The target is a Fido domain-containing protein from Candidatus Woesearchaeota.

Target sequence: MIFEKKKSIKRLCSIVVQIKKLKLEELCRWYEKHKRKYPPLLLAAVMHNQFEKIHLFQDGNDRVGRLLLNYVLLQHKYPPINIRLKDRGRYYKCLQEYNQKNDIKPTLKFLISQYKKQF

Starting nanobody, numbered sequentially along the chain: QVQLVESVGGLVQPGDSLRLSCAASGPTSSVAGYAWFRQVPGKEREFVSHINSGGTTYYADSVEGRFTISRDSAKRTVYLQMNTLAPEDTAAYYCAAESLQIPFYRDPDNYGSWGQGTLVTVSS

This is the structural model for those sequences.
Amino acid sequence: MIFEKKKSIKRLCSIVVQIKKLKLEELCRWYEKHKRKYPPLLLAAVMHNQFEKIHLFQDGNDRVGRLLLNYVLLQHKYPPINIRLKDRGRYYKCLQEYNQKNDIKPTLKFLISQYKKQF
Amino acid sequence: QVQLVESVGGLVQPGDSLRLSCAASGPTSSVAGYAWFRQVPGKEREFVSHINSGGTTYYADSVEGRFTISRDSAKRTVYLQMNTLAPEDTAAYYCAAESLQIPFYRDPDNYGSWGQGTLVTVSS
């Protein structure tokens, strides 16, 4: 991992911007503006699902989205979450509901459940 | 930057209907959702309604069943049909646009583009 603990979201956004320029730049600006306004797990879920929605526009590379999820969690001093292969079906259903209904609650409940399994 | 221009509002009687329109210009293909907000002087802006690019609609409890948001993509126009108007609906109405479809659509801070507003007055 080339990221240090104190590295900003700006560095991660630079990597992601090369994939989806305008929408990703706007998402990173949104994060910087609101990062103290919302509970960290909710914020991480929104950032993750927003990134995956932008990516679903061109391809389905969810590894970068999971990296973003964990980066936001660690920046707010939350433990990282590892989504196991057996849980991928539920994970994708949460993303599908977000994309269709703009509802973050299934993703948030899923992430809470992952914490209960891992910590 | 998307530009938004609201139609002229009006002075109406309780029980009347009024339709507002919001013309969008510029890079409208980047818009993920449109919303209406309203503001009474001395109060915070209040969420009224939201429509996303997929056509899903959301309403504040105070207007649900009375107001309908819609859009015409060919005309690049968003509408707010306001039925059964009451004096408490008196406000400046603002059209807003956002490009991220952040799930916090009730928060005006999540909208990057705004119209200048139009006054709707419902006499008592």

Every structure and outcome here is a computed prediction, not a laboratory measurement.

## Variant 1: F104M

The binder's Phe104, in CDR3, packs against target Trp30, Tyr38, Leu42 and Val46. Is F104M a gain, a loss or neutral for binding?

A predicted gain, making this the current lead. Methionine touches the same residues, so the contacts leave the gain unexplained; its flexible chain may fit this hydrophobic patch better.

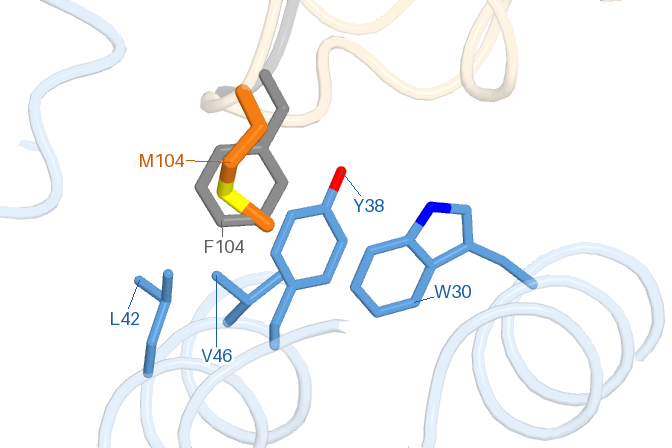
F104M beside target Trp30, Tyr38, Leu42 and Val46, with the old side chain gray, the new orange and the target blue. These views use one predicted model apiece and draw its polar contacts as dashes; only those that persist from model to model count as bonds in the text.

## Variant 2: L100N, N110D

In CDR3, Leu100 packs against target Glu26 and Trp30, while Asn110 hydrogen-bonds to target Trp30, His34 and Tyr38. Do these edits weaken binding?

Yes, predicted binding is far weaker, and no reliable pose emerges. Losing a hydrophobic side chain or an amide donor could each be responsible.

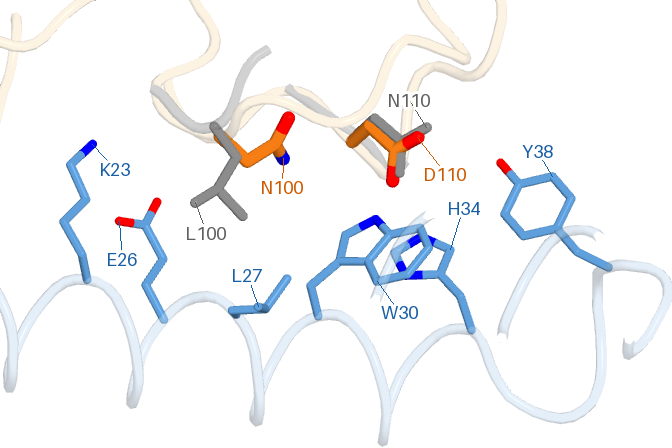
L100N and N110D laid onto the earlier pose, near target Glu26, Trp30, His34 and Tyr38.

## Variant 3: I102L, D109S

In CDR3, Ile102 rests against target Trp30 and Gln50, and Asp109 forms a salt bridge with target Lys37. Does this variant beat the current lead?

No, they are predicted to be on par, so the lead stays. Leucine keeps the packing and adds a backbone hydrogen bond to target Asn102. Serine hydrogen-bonds to target His34 and Lys37, perhaps offsetting the lost bridge.

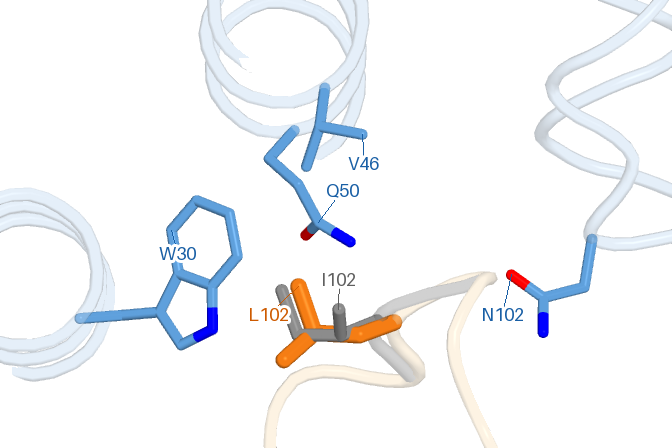
I102L beside target Trp30, Gln50 and Asn102.

## Variant 4: G54N, T56Y

The binder's Gly54 and Thr56, in CDR2, make no lasting contact with the target. Gain, loss or neutral?

A predicted gain, and both edits join Met104 in the current lead. Asn54 hydrogen-bonds to the backbone of target Asn99 and Gln100, while Tyr56 lies against target Gln100 and Lys101. Binder Asn52, Gln101 and Ile102 also gain hydrogen bonds. The pair probably helps by enlarging the interface, though their shares cannot be separated.

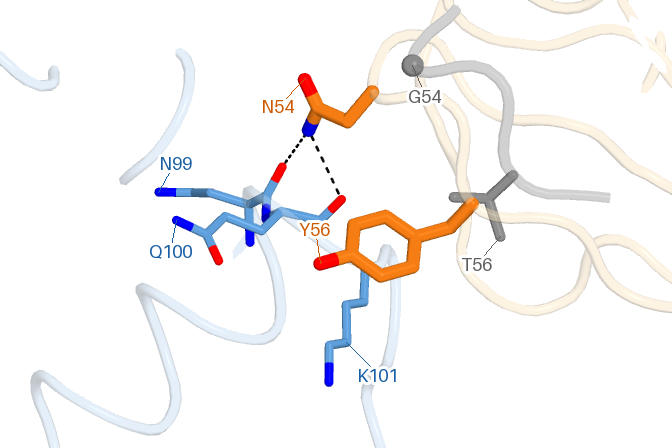
G54N and T56Y beside target Asn99, Gln100 and Lys101.

## Variant 5: Y56S, Q101Y

Tyr56 covers target Gln100 and Lys101. The binder's Gln101, in CDR3, touches target Asn102 and bonds through its backbone to target Gln50 and Tyr98. Is this variant a weaker binder?

Yes, it is predicted to be weaker. Tyr101 keeps those contacts and adds target Lys53, but Ser56 loses its hold, and binder Asn52 and Ile102 lose hydrogen bonds. Lost CDR2 packing may outweigh anything the new ring offers.

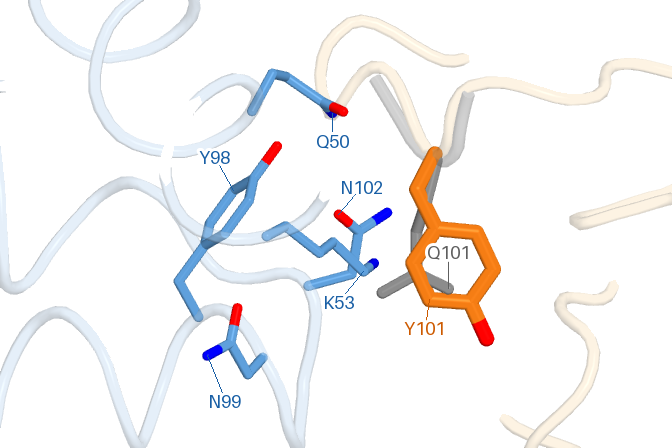
Q101Y among target Gln50, Lys53, Tyr98 and Asn102.

## Variant 6: N54A, P103F

Asn54 bonds to the backbone of target Asn99 and Gln100. Pro103, in CDR3, nestles against target Val46, Tyr98, Asn102 and Ile104. Is this version better than the current lead?

No, it is predicted to be far poorer, with no dependable pose. Alanine cannot make the side-chain hydrogen bonds, and phenylalanine may crowd the site or loosen a loop that proline stiffens.

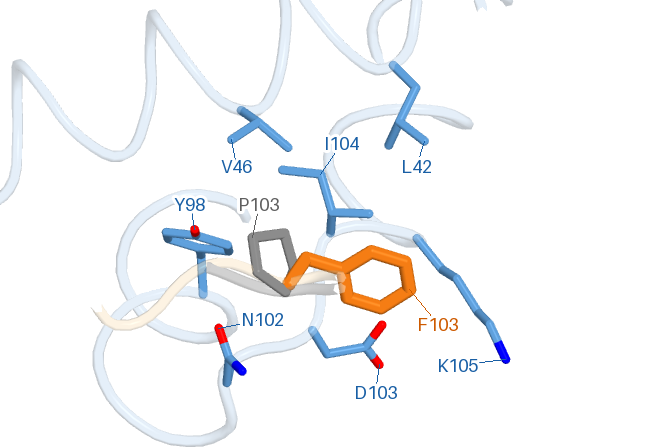
P103F near target Val46, Tyr98, Asn102 and Ile104.

## Variant 7: Y56L, L100E

Tyr56 leans on target Gln100 and Lys101. Leu100 touches target Glu26 and Trp30, with backbone bonds to target Gln50 and Lys53. How would you label this variant?

A predicted loss. Leu56 retains only target Lys101, and Glu100 brings a negative charge close to target Glu26. Binder Asn52, Asn54 and Ser99 each lose a hydrogen bond. Repulsion and reduced packing may both contribute.

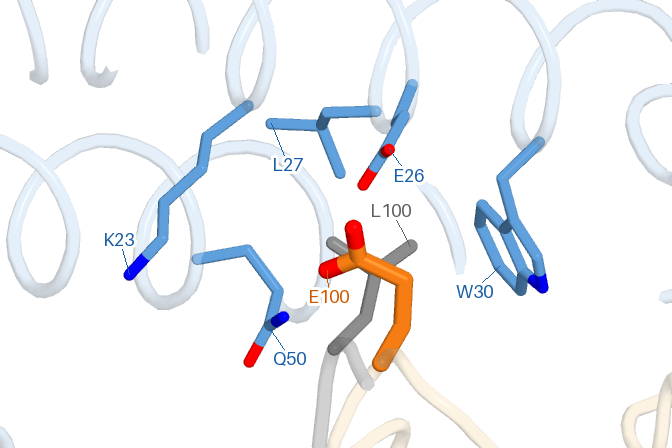
L100E near target Lys23, Glu26 and Trp30.

## Variant 8: L100Y, M104L

Leu100 sits against target Glu26 and Trp30, and Met104 against target Trp30, Tyr38, Leu42 and Val46. Might these edits weaken binding?

Yes, according to the prediction. Leu104 keeps all of methionine's partners, but Tyr100 touches only target Glu26, and binder Ser99 loses its bonds to target Lys23 and Glu26. An ill-fitting ring at position 100 is the likelier cause, though neither edit is tested alone.

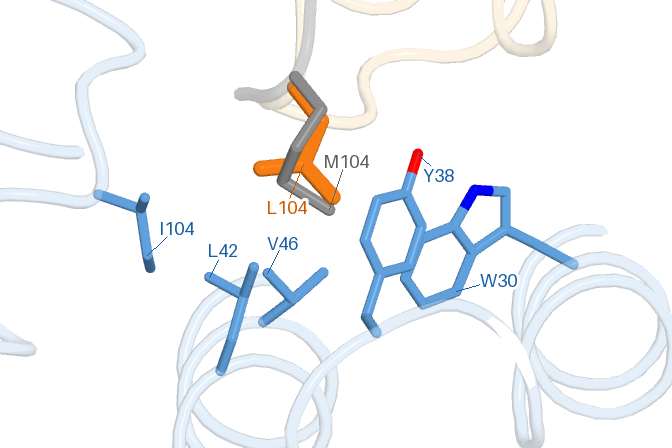
M104L against target Trp30, Tyr38, Leu42 and Val46.

## Variant 9: N110K

The binder's Asn110 hydrogen-bonds to target Trp30, His34 and Tyr38. Does lysine here improve on the current lead?

No, predicted binding is far poorer. Those bonds vanish, and lysine merely grazes target Asn102. This single edit suggests that the site suits a short amide, which both donates and accepts hydrogen bonds, far better than a long, positive side chain.

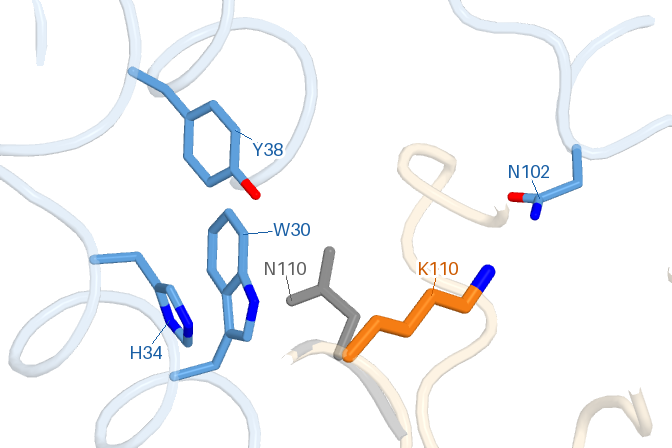
N110K with target Trp30, His34, Tyr38 and Asn102.

## Variant 10: N52D, I102F

Asn52, in CDR2, bonds to the backbone of target Gln100. Ile102 packs against target Trp30 and Gln50. Gain, loss or neutral?

Neutral in the prediction, so neither edit is kept. Phe102 additionally reaches target Leu27 and Val46, but Asp52 disengages and binder Leu100 slips off target Trp30. Gains and losses may cancel.

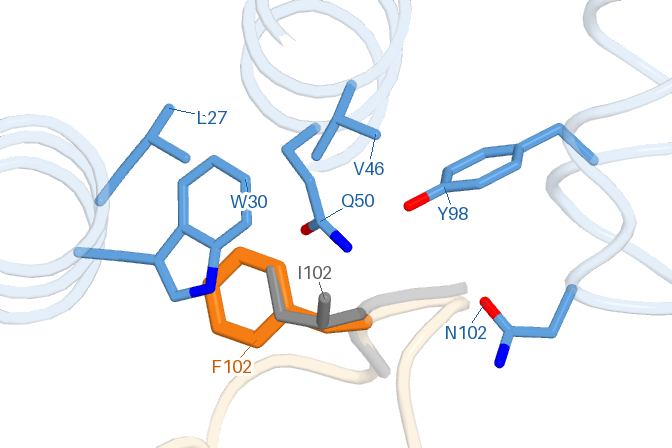
I102F among target Leu27, Trp30, Val46 and Gln50.

## Variant 11: L100F, N110L

Leu100 contacts target Glu26 and Trp30, while Asn110 bonds to target Trp30, His34 and Tyr38. Is binding weaker after these edits?

Yes, the modelled binding is weaker. Phe100 trades target Trp30 for Leu27 and loses its backbone bonds. Leu110, lacking a polar side chain, finds no stable partner. Either change could account for the decline.

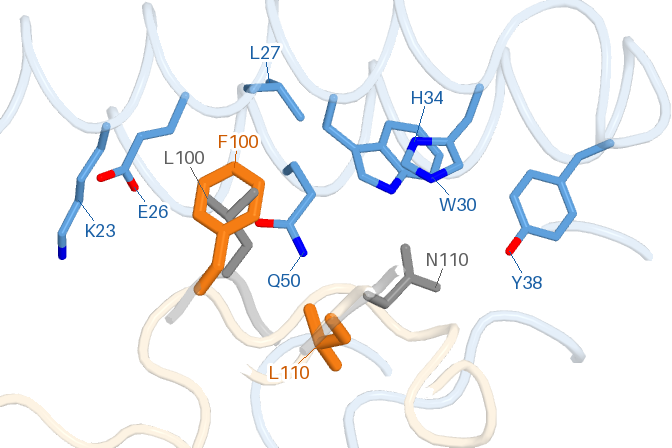
L100F and N110L near target Glu26, Leu27, Trp30, His34 and Tyr38.

## Variant 12: Y56S, P103V

Tyr56 packs against target Gln100 and Lys101, and Pro103 against target Val46, Tyr98, Asn102 and Ile104. Is this the better binder?

No, it is expected to bind far less well. Valine misses target Val46, serine makes no lasting contact, and binder Asn52 and Asn54 lose their hydrogen bonds to the target backbone. Both loops probably suffer.

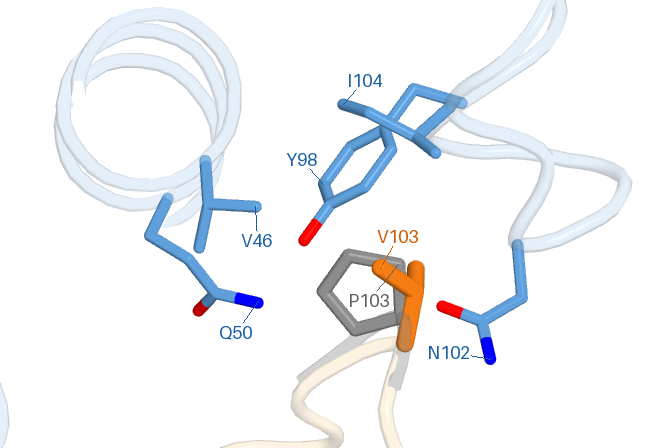
P103V beside target Val46, Tyr98, Asn102 and Ile104.

## Variant 13: I102L

The binder's Ile102 touches target Trp30 and Gln50, and its backbone bonds to target Asn102. Which label fits leucine on its own?

Predicted neutral, leaving the lead unchanged. Leucine preserves the packing but drops the backbone bond, while binder Asn52 and Gln101 pick up bonds to target Asn102. The two isomers seem interchangeable here.

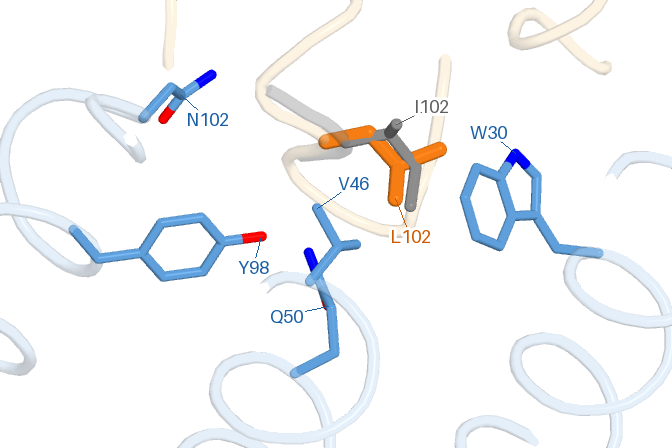
I102L near target Trp30, Gln50 and Asn102.

## Variant 14: Q101F, I102L

The binder's Gln101 touches target Asn102 and has backbone bonds to target Gln50 and Tyr98. Ile102 rests on target Trp30 and Gln50. Does this pair weaken binding?

No, predicted binding is stronger, and this becomes the current lead. Phe101 keeps the backbone bonds and spreads across target Lys53 and Asn99 through Asn102. Leu102 stays against target Trp30, and binder His50 and Asn52 gain bonds to target Asn102. Since I102L alone is neutral, the ring's broad packing probably drives the gain.

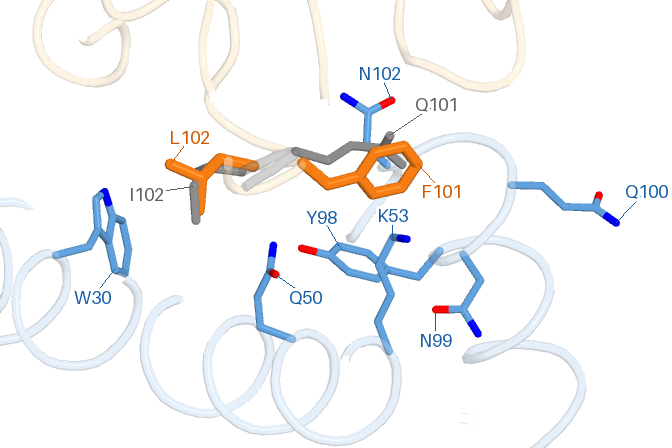
Q101F and I102L among target Trp30, Gln50, Lys53, Asn99, Gln100 and Asn102.

## Variant 15: L100F, L102F

Leu100 and Leu102 both pack against target Trp30, and Leu100 also touches target Glu26. Do phenylalanines here beat the current lead?

No, the variant is predicted to be far poorer. Both lose target Trp30: Phe100 keeps only Glu26, and Phe102 just brushes Asn102. Phe102 is tolerated in variant 10, so the trouble may be position 100 or the crowding of three consecutive rings.

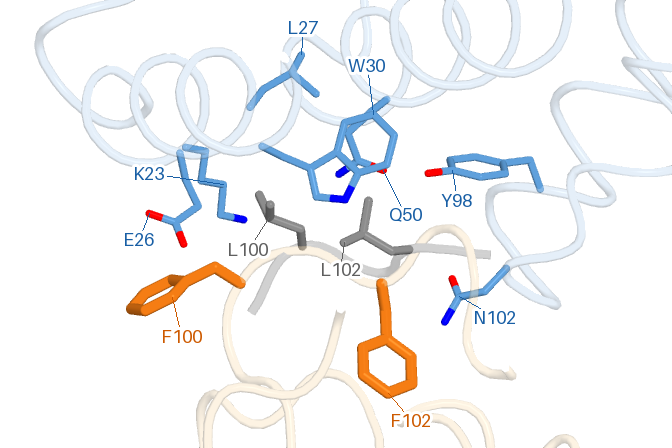
L100F and L102F near target Glu26, Trp30 and Asn102.

## What this target wants

The best design overall is variant 14, carrying G54N, T56Y, Q101F, I102L and F104M. It is predicted to bind far better than the starting nanobody, with moderate confidence in its interface.

Final sequence: QVQLVESVGGLVQPGDSLRLSCAASGPTSSVAGYAWFRQVPGKEREFVSHINSNGYTYYADSVEGRFTISRDSAKRTVYLQMNTLAPEDTAAYYCAAESLFLPMYRDPDNYGSWGQGTLVTVSS

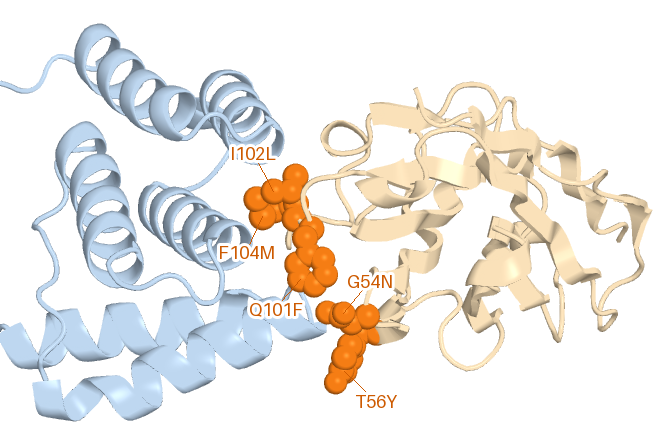
The final complex, with the target pale blue, the binder pale orange and the changed side chains as orange spheres.

The predictions favor a CDR3 that lays hydrophobic side chains around target Trp30 and Val46: leucine at binder position 100, leucine or isoleucine at 102, proline at 103 and methionine at 104. They also favor Asn110 for hydrogen bonding to target Trp30, His34 and Tyr38. Against the target's stretch from Asn99 to Asn102, they favor binder Phe101 together with Asn54 and Tyr56, combining aromatic packing with bonds to the target backbone.

The predictions argue against lysine at binder position 110. They also discourage other replacements there, polar or aromatic residues at 100, smaller side chains at 56 and replacing Pro103, although those warnings all rest on paired edits.